Side-chain substitutions in a minibinder against YtxJ

The target was the bacillithiol system redox-active protein YtxJ from Flavobacteriales, or possibly one domain of it: MKWLEINSKDFVNQLLENSCSSHQLIFKHSTRCSISSMALRRAEDNLPIGNLSANYLDLIAYRDVSNYIAELTGVTHQSPQVILIRNKEVIYHASHGSMDWKEIENLCVN

The starting design was a helical minibinder of 92 residues: QSIEDKLRQMLRAFMAGDEAALYRIKEQVRRESPDDYDVLDVADSLISMVSLGFSKREARRHVREQLRRARAEGFADIILDYLREVIRELSQ

A model of the two together, with the target as the first chain:
Amino acid sequence: MKWLEINSKDFVNQLLENSCSSHQLIFKHSTRCSISSMALRRAEDNLPIGNLSANYLDLIAYRDVSNYIAELTGVTHQSPQVILIRNKEVIYHASHGSMDWKEIENLCVN
Amino acid sequence: QSIEDKLRQMLRAFMAGDEAALYRIKEQVRRESPDDYDVLDVADSLISMVSLGFSKREARRHVREQLRRARAEGFADIILDYLREVIRELSQ
């Protein structure tokens, strides 16, 4: 499984454009939190998912980009958090213990 | 309302397992003090433990590790003292 790293606001802008061609997953990860590391490993165990590009954000290193994502998507920042985007719209988001990888997979099929 | 008051409210909500209250307090901190990332990160840690159904023992282990990292990274005393208080409450 290969994550693309989100490291700039320009990357986020391109990710939104790419969402018109494929599902784009954003995983907000805290490198200081063992719970976030567990959630990241669980995400990796469920990937790859067809028609999905997986992108992760190190929110400790890129707080300004994390804030930018929240502003653009209207999804209040949480950590850990997943946001699924298609056609520049958020079609799923979840955080903490509520992440449902089966639902994410189902959304990417249809 | 001071950051210390918010931290106290978070501890009470956490010990009660009140996930909704933790989200509300986090939202207040984000609105009133958006650059207090350490406080917001603590809030996320508490919410995660409640959301995942951590036992007192599991929570204590995770907060001890959180304190260890926070000390190593030079976090402000208000955060370190708060984490010590959480551990104390989880040990009773």
């Amino acid at each position: 499984m290969k994550w693309l790293e989100i490291n700039s606001k320009d990357f986020v802008n391109q990710l939104l454009e790419n969402s018109c061609s494929s599902h784009q997953l954003i995983f907000k990860h805290s490198t200081r939190c063992s719970i976030s590391s567990m959630a990241l490993r669980r995400a990796e165990d469920n990937l790859p998912i067809g028609n999905l590009s997986a992108n992760y954000l190190d929110l400790i290193a890129y707080r300004d980009v994390s804030n930018y994502i929240a502003e653009l998507t209207g999804v209040t920042h949480q950590s850990p958090q997943v946001i699924l985007i298609r056609n520049k719209e958020v079609i799923y988001h979840a955080s903490h213990g509520s992440m449902d990888w089966k639902e994410i997979e189902n959304l990417c099929v249809n | 309302q001071s950051i210390e008051d918010k931290l106290r409210q978070m501890l009470r909500a956490f010990m009660a397992g009140d996930e909704a209250a933790l989200y509300r307090i986090k939202e207040q901190v984000r609105r009133e003090s958006p650059d207090d990332y350490d406080v917001l990160d603590v809030a996320d840690s508490l919410i995660s433990m409640v959301s995942l159904g951590f036992s007192k023992r599991e929570a204590r282990r995770h907060v001890r590790e959180q304190l260890r990292r926070a000390r190593a990274e030079g976090f402000a005393d208000i955060i370190l003292d708060y984490l010590r208080e959480v551990i104390r409450e989880l040990s009773q």

The site on the target included Arg32, Ser34 and Ile35, the helical residues Arg63 and Asn67, and two loops carrying His77 to Ser79 and His96 to Gly97. The binder met it mainly through its second, third and fourth helices. Every structure and effect on binding here was computed, not measured. Each candidate was made from, and compared with, the best design so far, called the reference.

1. We began with D41Y/R69T. The binder's Asp41 had formed a salt bridge with target Arg63, while its Arg69 lay against target Arg32 and hydrogen-bonded to that residue's backbone. The predicted interaction lost a great deal of strength against the reference. No reliable pose emerged, so neither substitution could be singled out.

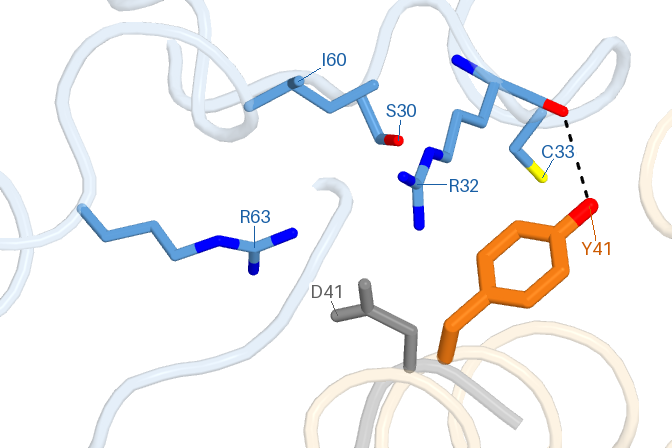
D41Y near target Arg32 and Arg63, with the old side chain gray, the new one orange and target residues blue. Throughout, dashed lines are the polar contacts of just the one model drawn; the text counts only contacts that most of the models share.

2. D41Y/H62L replaced the same aspartate along with the binder's His62, which had hydrogen-bonded to target Ser34 and touched Ile35. With these substitutions, predicted affinity fell steeply. Again the binder could not be placed with confidence. The shared D41Y suggested that an acid beside target Arg63 mattered, although it was never tested alone.

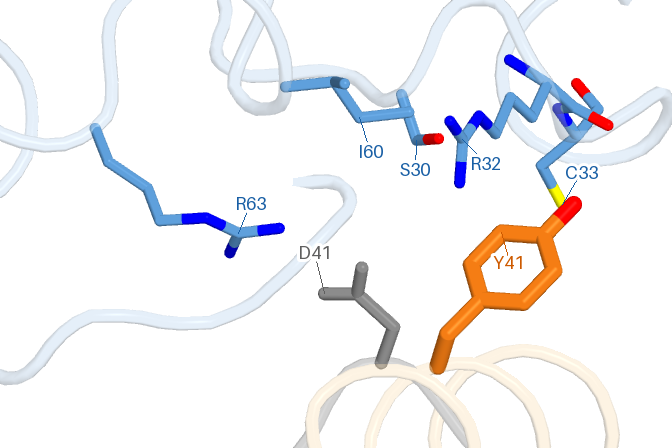
D41Y beside target Arg32, Ile60 and Arg63.

3. Y23H/Y37F/F75H changed three binder aromatics. Tyr23 had rested on target Gln78 and His96, Tyr37 on target Arg63 with a hydrogen bond to Asn67, and Phe75 on target Arg32. In the model, this appeared to leave the binder far worse at binding. Its position was too uncertain for contacts to explain why.

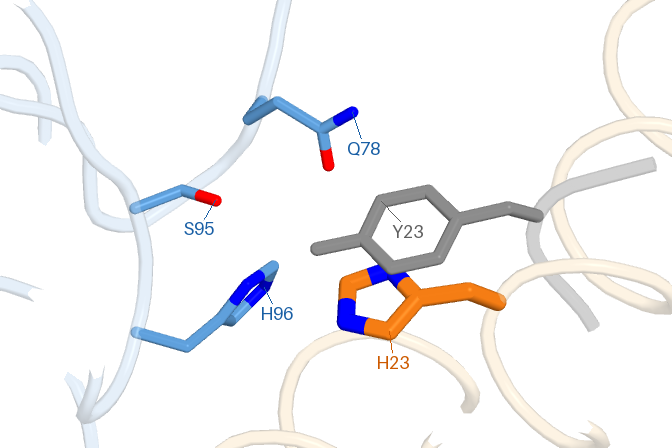
Y23H beside target Gln78, Ser95 and His96.

4. Next came E27K/S48N/F54L. The binder's Glu27 had grazed target Thr76, its Ser48 and Phe54 had both touched target Ile35, and Ser48 had also hydrogen-bonded to target His96. The predicted direction for binding was sharply downward. There was no dependable pose, and the three effects could not be separated.

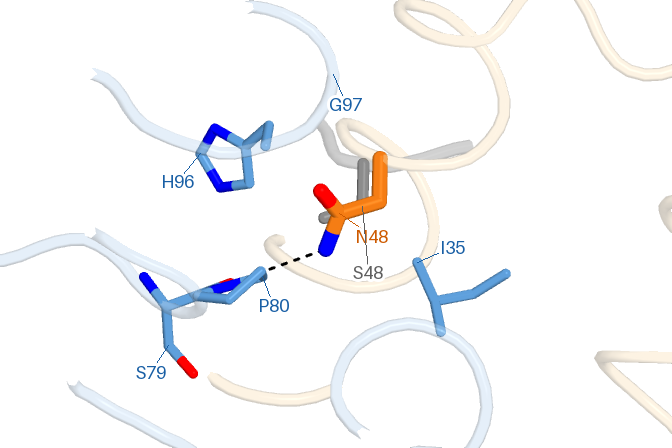
S48N among target Ile35, Pro80 and His96.

5. I25T/K26Q altered the binder's second helix. Ile25 had made no lasting target contact, while Lys26 had hydrogen-bonded to target Gln78 and the His77 backbone. The computed outcome was a large improvement, and this candidate became the reference. Gln26 kept the bond to Gln78, binder Arg30 took over the His77 backbone, and binder Asp38 gained a salt bridge to target Arg32. Removing a positive charge may have suited this arginine-bearing site, though Thr25 could have contributed indirectly.

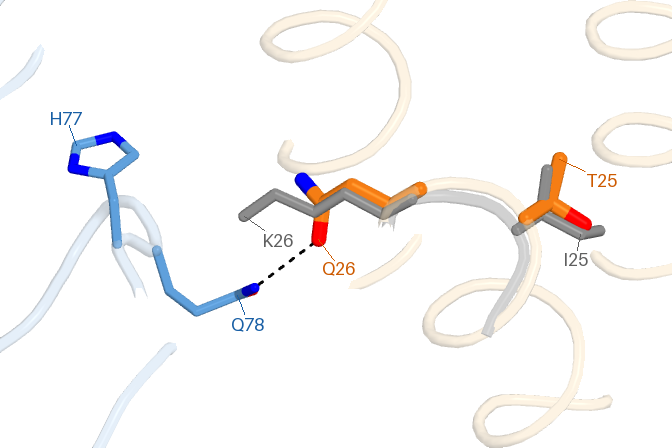
I25T/K26Q with target His77 and Gln78.

6. E73D/F75L changed two binder residues that had lain against target Arg32: Glu73 in the fourth helix, which also formed a salt bridge with it, and Phe75 in the following loop. The modelled interaction gained considerable strength, and both substitutions were carried forward. The smaller side chains kept those contacts, while binder Asp41 added a bridge to Arg32 and binder Met49 reached target Ile35. Less bulk here perhaps let the helices settle more closely.

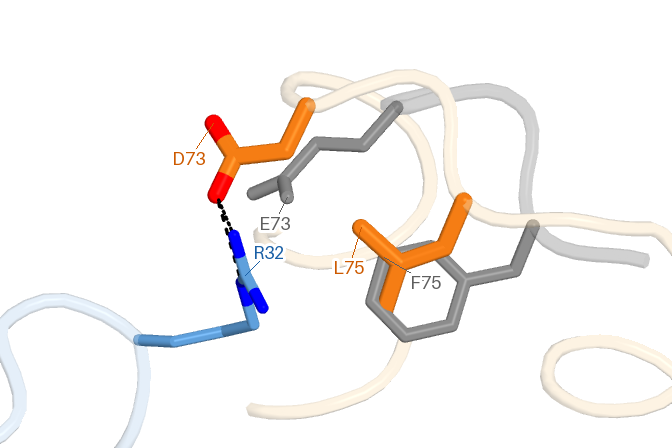
E73D/F75L around target Arg32.

7. We then came to D38N/D44T/F54T. The binder's Asp38 had paired with target Arg32, Asp44 had sat among target Gln78, Ser79 and His96, bonding to the Ser79 backbone, and Phe54 had covered target Ile35 and Met38. Expected affinity dropped sharply. No trustworthy pose remained, and the loss of either charge or of the ring could have been responsible.

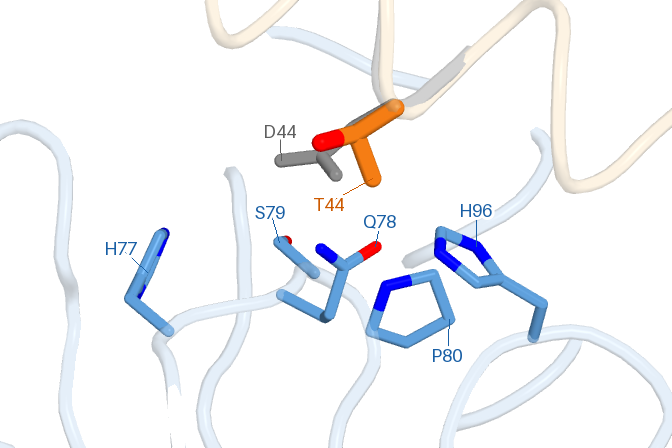
D44T, overlaid on the earlier design's pose, near target Gln78, Ser79 and His96.

8. R30F/Y37A replaced the binder's Arg30, which had bonded to the target's His77 backbone, and Tyr37, the partner of target Arg63 and Asn67. The model suggested a much poorer binder. Phe30 found no steady contact, and Ala37 touched only Arg63. Neither new side chain could form a hydrogen bond, which probably contributed, as may the lost bulk at position 37.

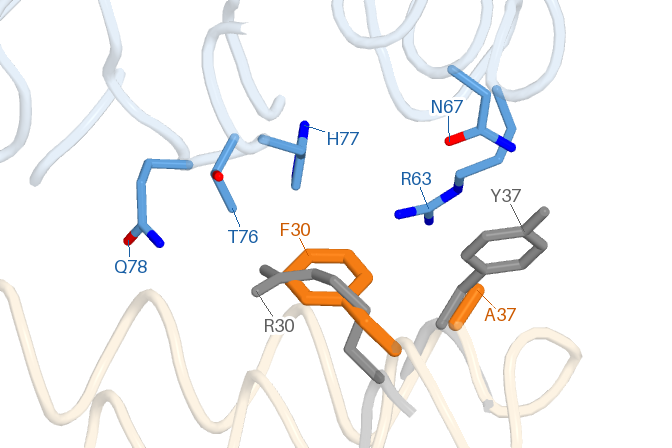
R30F/Y37A with target Arg63, Asn67 and His77.

9. E27L/D73N removed two binder acids: Glu27, at the edge of target Thr76, and Asp73, paired with target Arg32. Predicted binding moved steeply downward. Leu27 made no stable contact, Asn73 only brushed Arg32, and binder Asp41 lost its bridge to that arginine too. Since asparagine is about the size of aspartate, the missing charge was a likely cause.

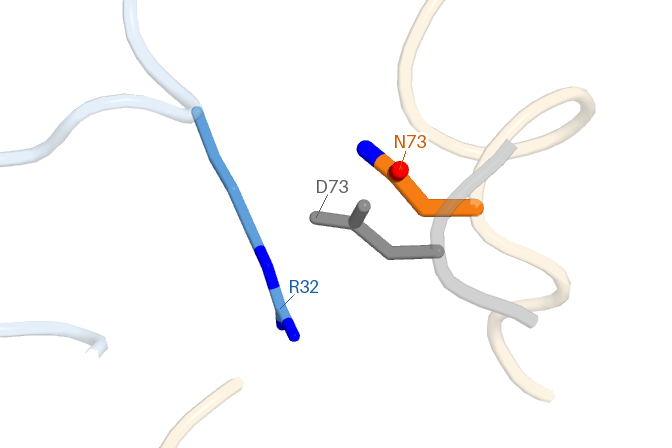
D73N beside target Arg32.

10. In Y23F/I47F/Q66W, the binder's original Tyr23 had touched target Gln78, Ile47 had rested on target His96, and Gln66 had scarcely reached target Arg32. The computed outcome for engagement was a large loss. Phe23 barely met Gln78, Phe47 stayed on His96, and Trp66 lay against Arg32, which no longer packed with binder Asp73. The bulky indole may have disturbed the arginine's surroundings, but its effect was not isolated.

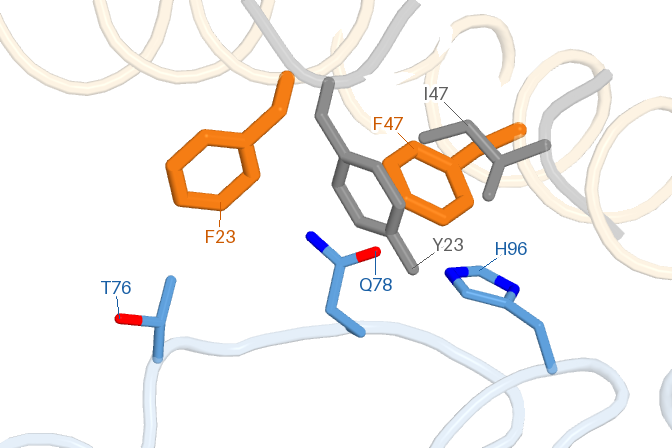
Y23F and I47F with target Thr76, Gln78 and His96.

11. D44E/R69Y changed the binder's Asp44, bonded to the target's Ser79 backbone, and Arg69, by now bonded to target Ser37 and the Thr31 backbone. The predicted interaction was far weaker than that of the reference. Glu44 bonded to target His77 instead, and Tyr69 kept only packing against target Arg32. The original hydrogen bonds probably depended on side-chain reach and shape, which conserving the charge at position 44 did not preserve.

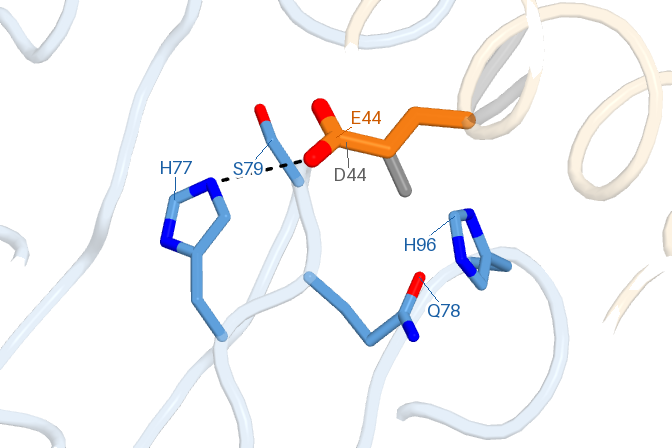
D44E among target His77, Gln78, Ser79 and His96.

12. E27Y/D38E replaced the binder's Glu27, lightly touching target Thr76, and lengthened Asp38, a partner of target Arg32. Modelled affinity declined. Tyr27 held no steady contact. Glu38 bridged both target Arg32 and Arg63, but binder Asp41 lost its bridge to Arg32, so the longer acid may have competed with its neighbour.

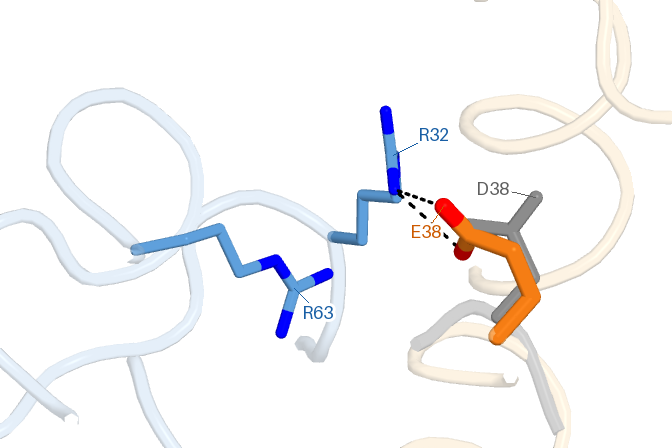
D38E with target Arg32 and Arg63.

13. Y23Q/L52F/E65V spanned three binder helices, where Tyr23, Leu52 and Glu65 had touched target Gln78, Gly97 and Ser34, respectively. In the model the candidate bound better, and it became the reference. Gln23 hydrogen-bonded to Gln78, Val65 stayed on Ser34, and Phe52 spread across target Ile35, Met38, His96 and Gly97. Binder Asp44 gained hydrogen bonds to target Ser79 and His96, while binder Ser48 lost its bond to His96. The ring's coverage of a largely nonpolar patch plausibly helped, though the three substitutions shared the credit.

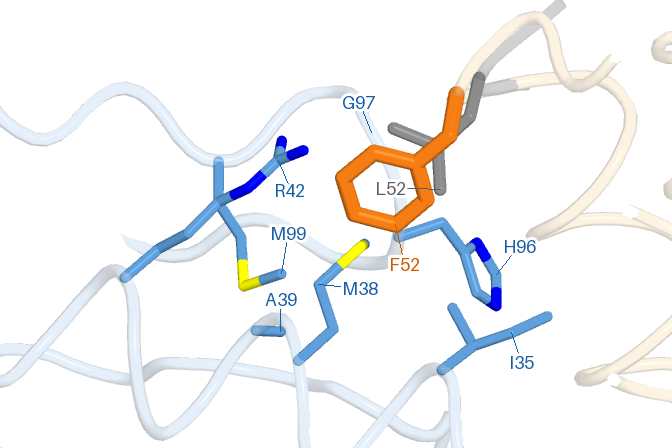
L52F among target Ile35, Met38, His96 and Gly97.

14. Q26S/A70W shortened the binder's Gln26, bonded to target Gln78, and enlarged Ala70, which had hardly touched target Arg32. The computed direction for binding was strongly downward. Trp70 lay against Arg32 and bonded to its backbone, but binder Leu75 lost contact there, and Ser26 had no steady partner. The new contacts apparently did not repay those lost.

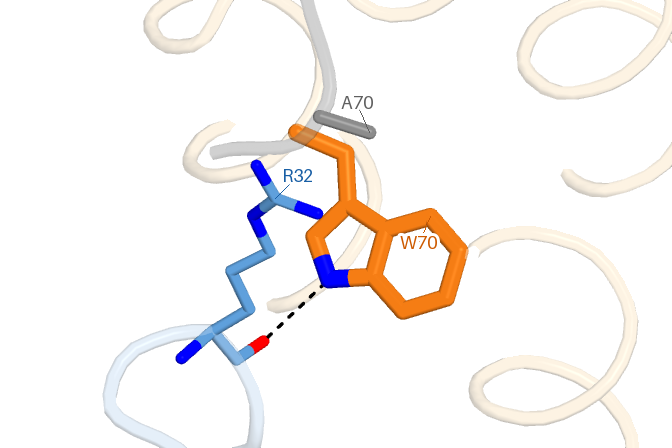
A70W beside target Arg32.

15. F52Y/D73N added a hydroxyl to the binder's ring on the target's Ile35 and Met38 patch, and neutralized Asp73, the partner of target Arg32. The predicted outcome was a loss. Tyr52 kept the ring's contacts and bonded to the target's His96 backbone, whereas Asn73 only grazed Arg32 and binder Asp41 lost its bridge to it. This echoed candidate 9 and again pointed toward the charge at position 73.

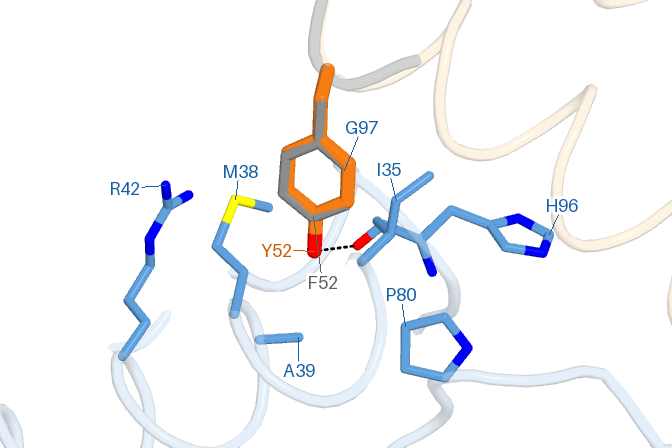
F52Y among target Ile35, Met38, His96 and Gly97.

16. S48Q/V65L enlarged two binder residues, Ser48 on target Ile35 and Val65 on target Ser34. The modelled interaction lost much of its strength. Gln48 reached target Pro80 as well as Ile35, while Leu65 had no lasting contact. Crowding at position 48 was one possibility, but the contacts did not clearly explain so large a drop.

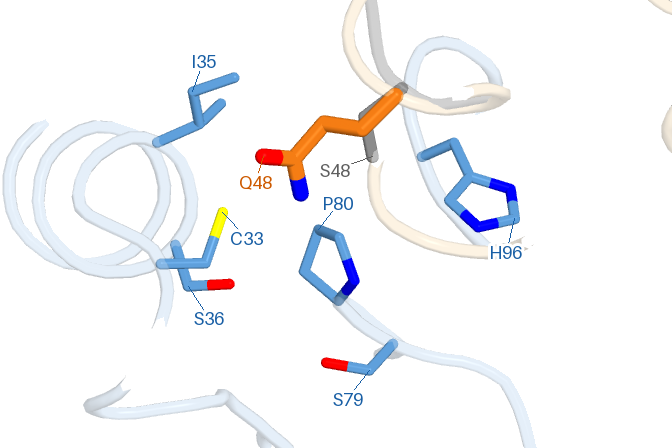
S48Q near target Ile35, Ser79 and Pro80.

17. Y37F/Q66Y changed the binder's Tyr37, resting on target Arg63 and bonded to Asn67, and Gln66, at the fringe of target Arg32. Predicted affinity was roughly preserved, and the reference stayed. Phe37 lay against target Leu59, Ile60 and Arg63, and Tyr66 against target Arg32 and Cys33. Binder Asp41 lost both salt bridges, while binder Asp38 gained one to Arg63. Added packing may have offset the polar losses.

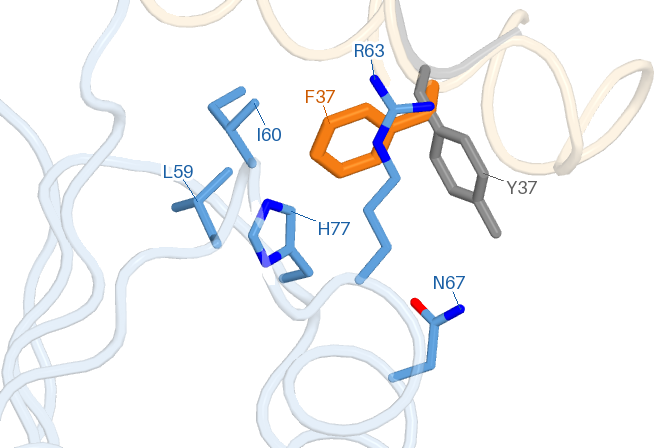
Y37F among target Leu59, Ile60, Arg63 and Asn67.

18. Q26N/S48Y shortened the binder's amide that had bonded to target Gln78 and put a ring in place of its serine beside target Ile35. In the model, this left the binder far worse at binding. No convincing pose was found. The result fitted limited room at position 48, although reduced reach at position 26 could also have mattered.

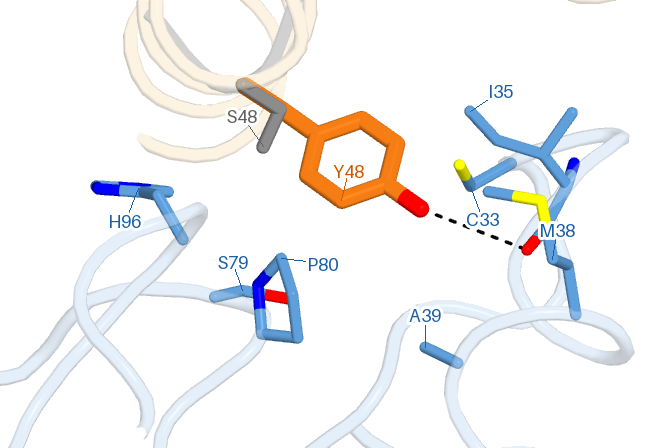
S48Y near target Ile35, Met38, Pro80 and His96.

The best design overall was candidate 13, which carried Y23Q/I25T/K26Q/L52F/E65V/E73D/F75L and was predicted to bind far better than the start, with a confidently modelled interface: QSIEDKLRQMLRAFMAGDEAALQRTQEQVRRESPDDYDVLDVADSLISMVSFGFSKREARRHVRVQLRRARADGLADIILDYLREVIRELSQ

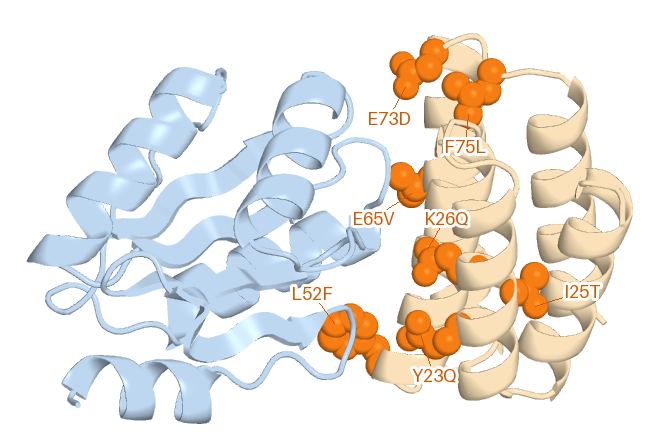
The final complex, with the target pale blue, the binder pale orange and side chains that differ from the start as orange spheres.

So what did this target want? The predictions favored acids around its arginines: binder aspartates at 38, 41 and 73 around target Arg32, with Asp41 also reaching target Arg63. Along the target's His77 to Ser79 loop, they favored hydrogen-bonding side chains of suitable length, namely the binder's Gln23, Gln26, Arg30 and Asp44. Binder His62 and Arg69 supplied further bonds to target Ser34 and the Thr31 backbone.

Over target Ile35 and Met38, they favored nonpolar cover from binder Phe52 and Phe54, supported by Met49 and a small Ser48. Binder position 37 appeared to accept either tyrosine or phenylalanine.

The predictions argued against neutralizing or lengthening the binder's interface aspartates, shortening Gln26, enlarging Ser48, replacing Arg30 or Arg69, or placing tryptophan beside target Arg32. Because every candidate combined substitutions, each of these preferences remained an inference.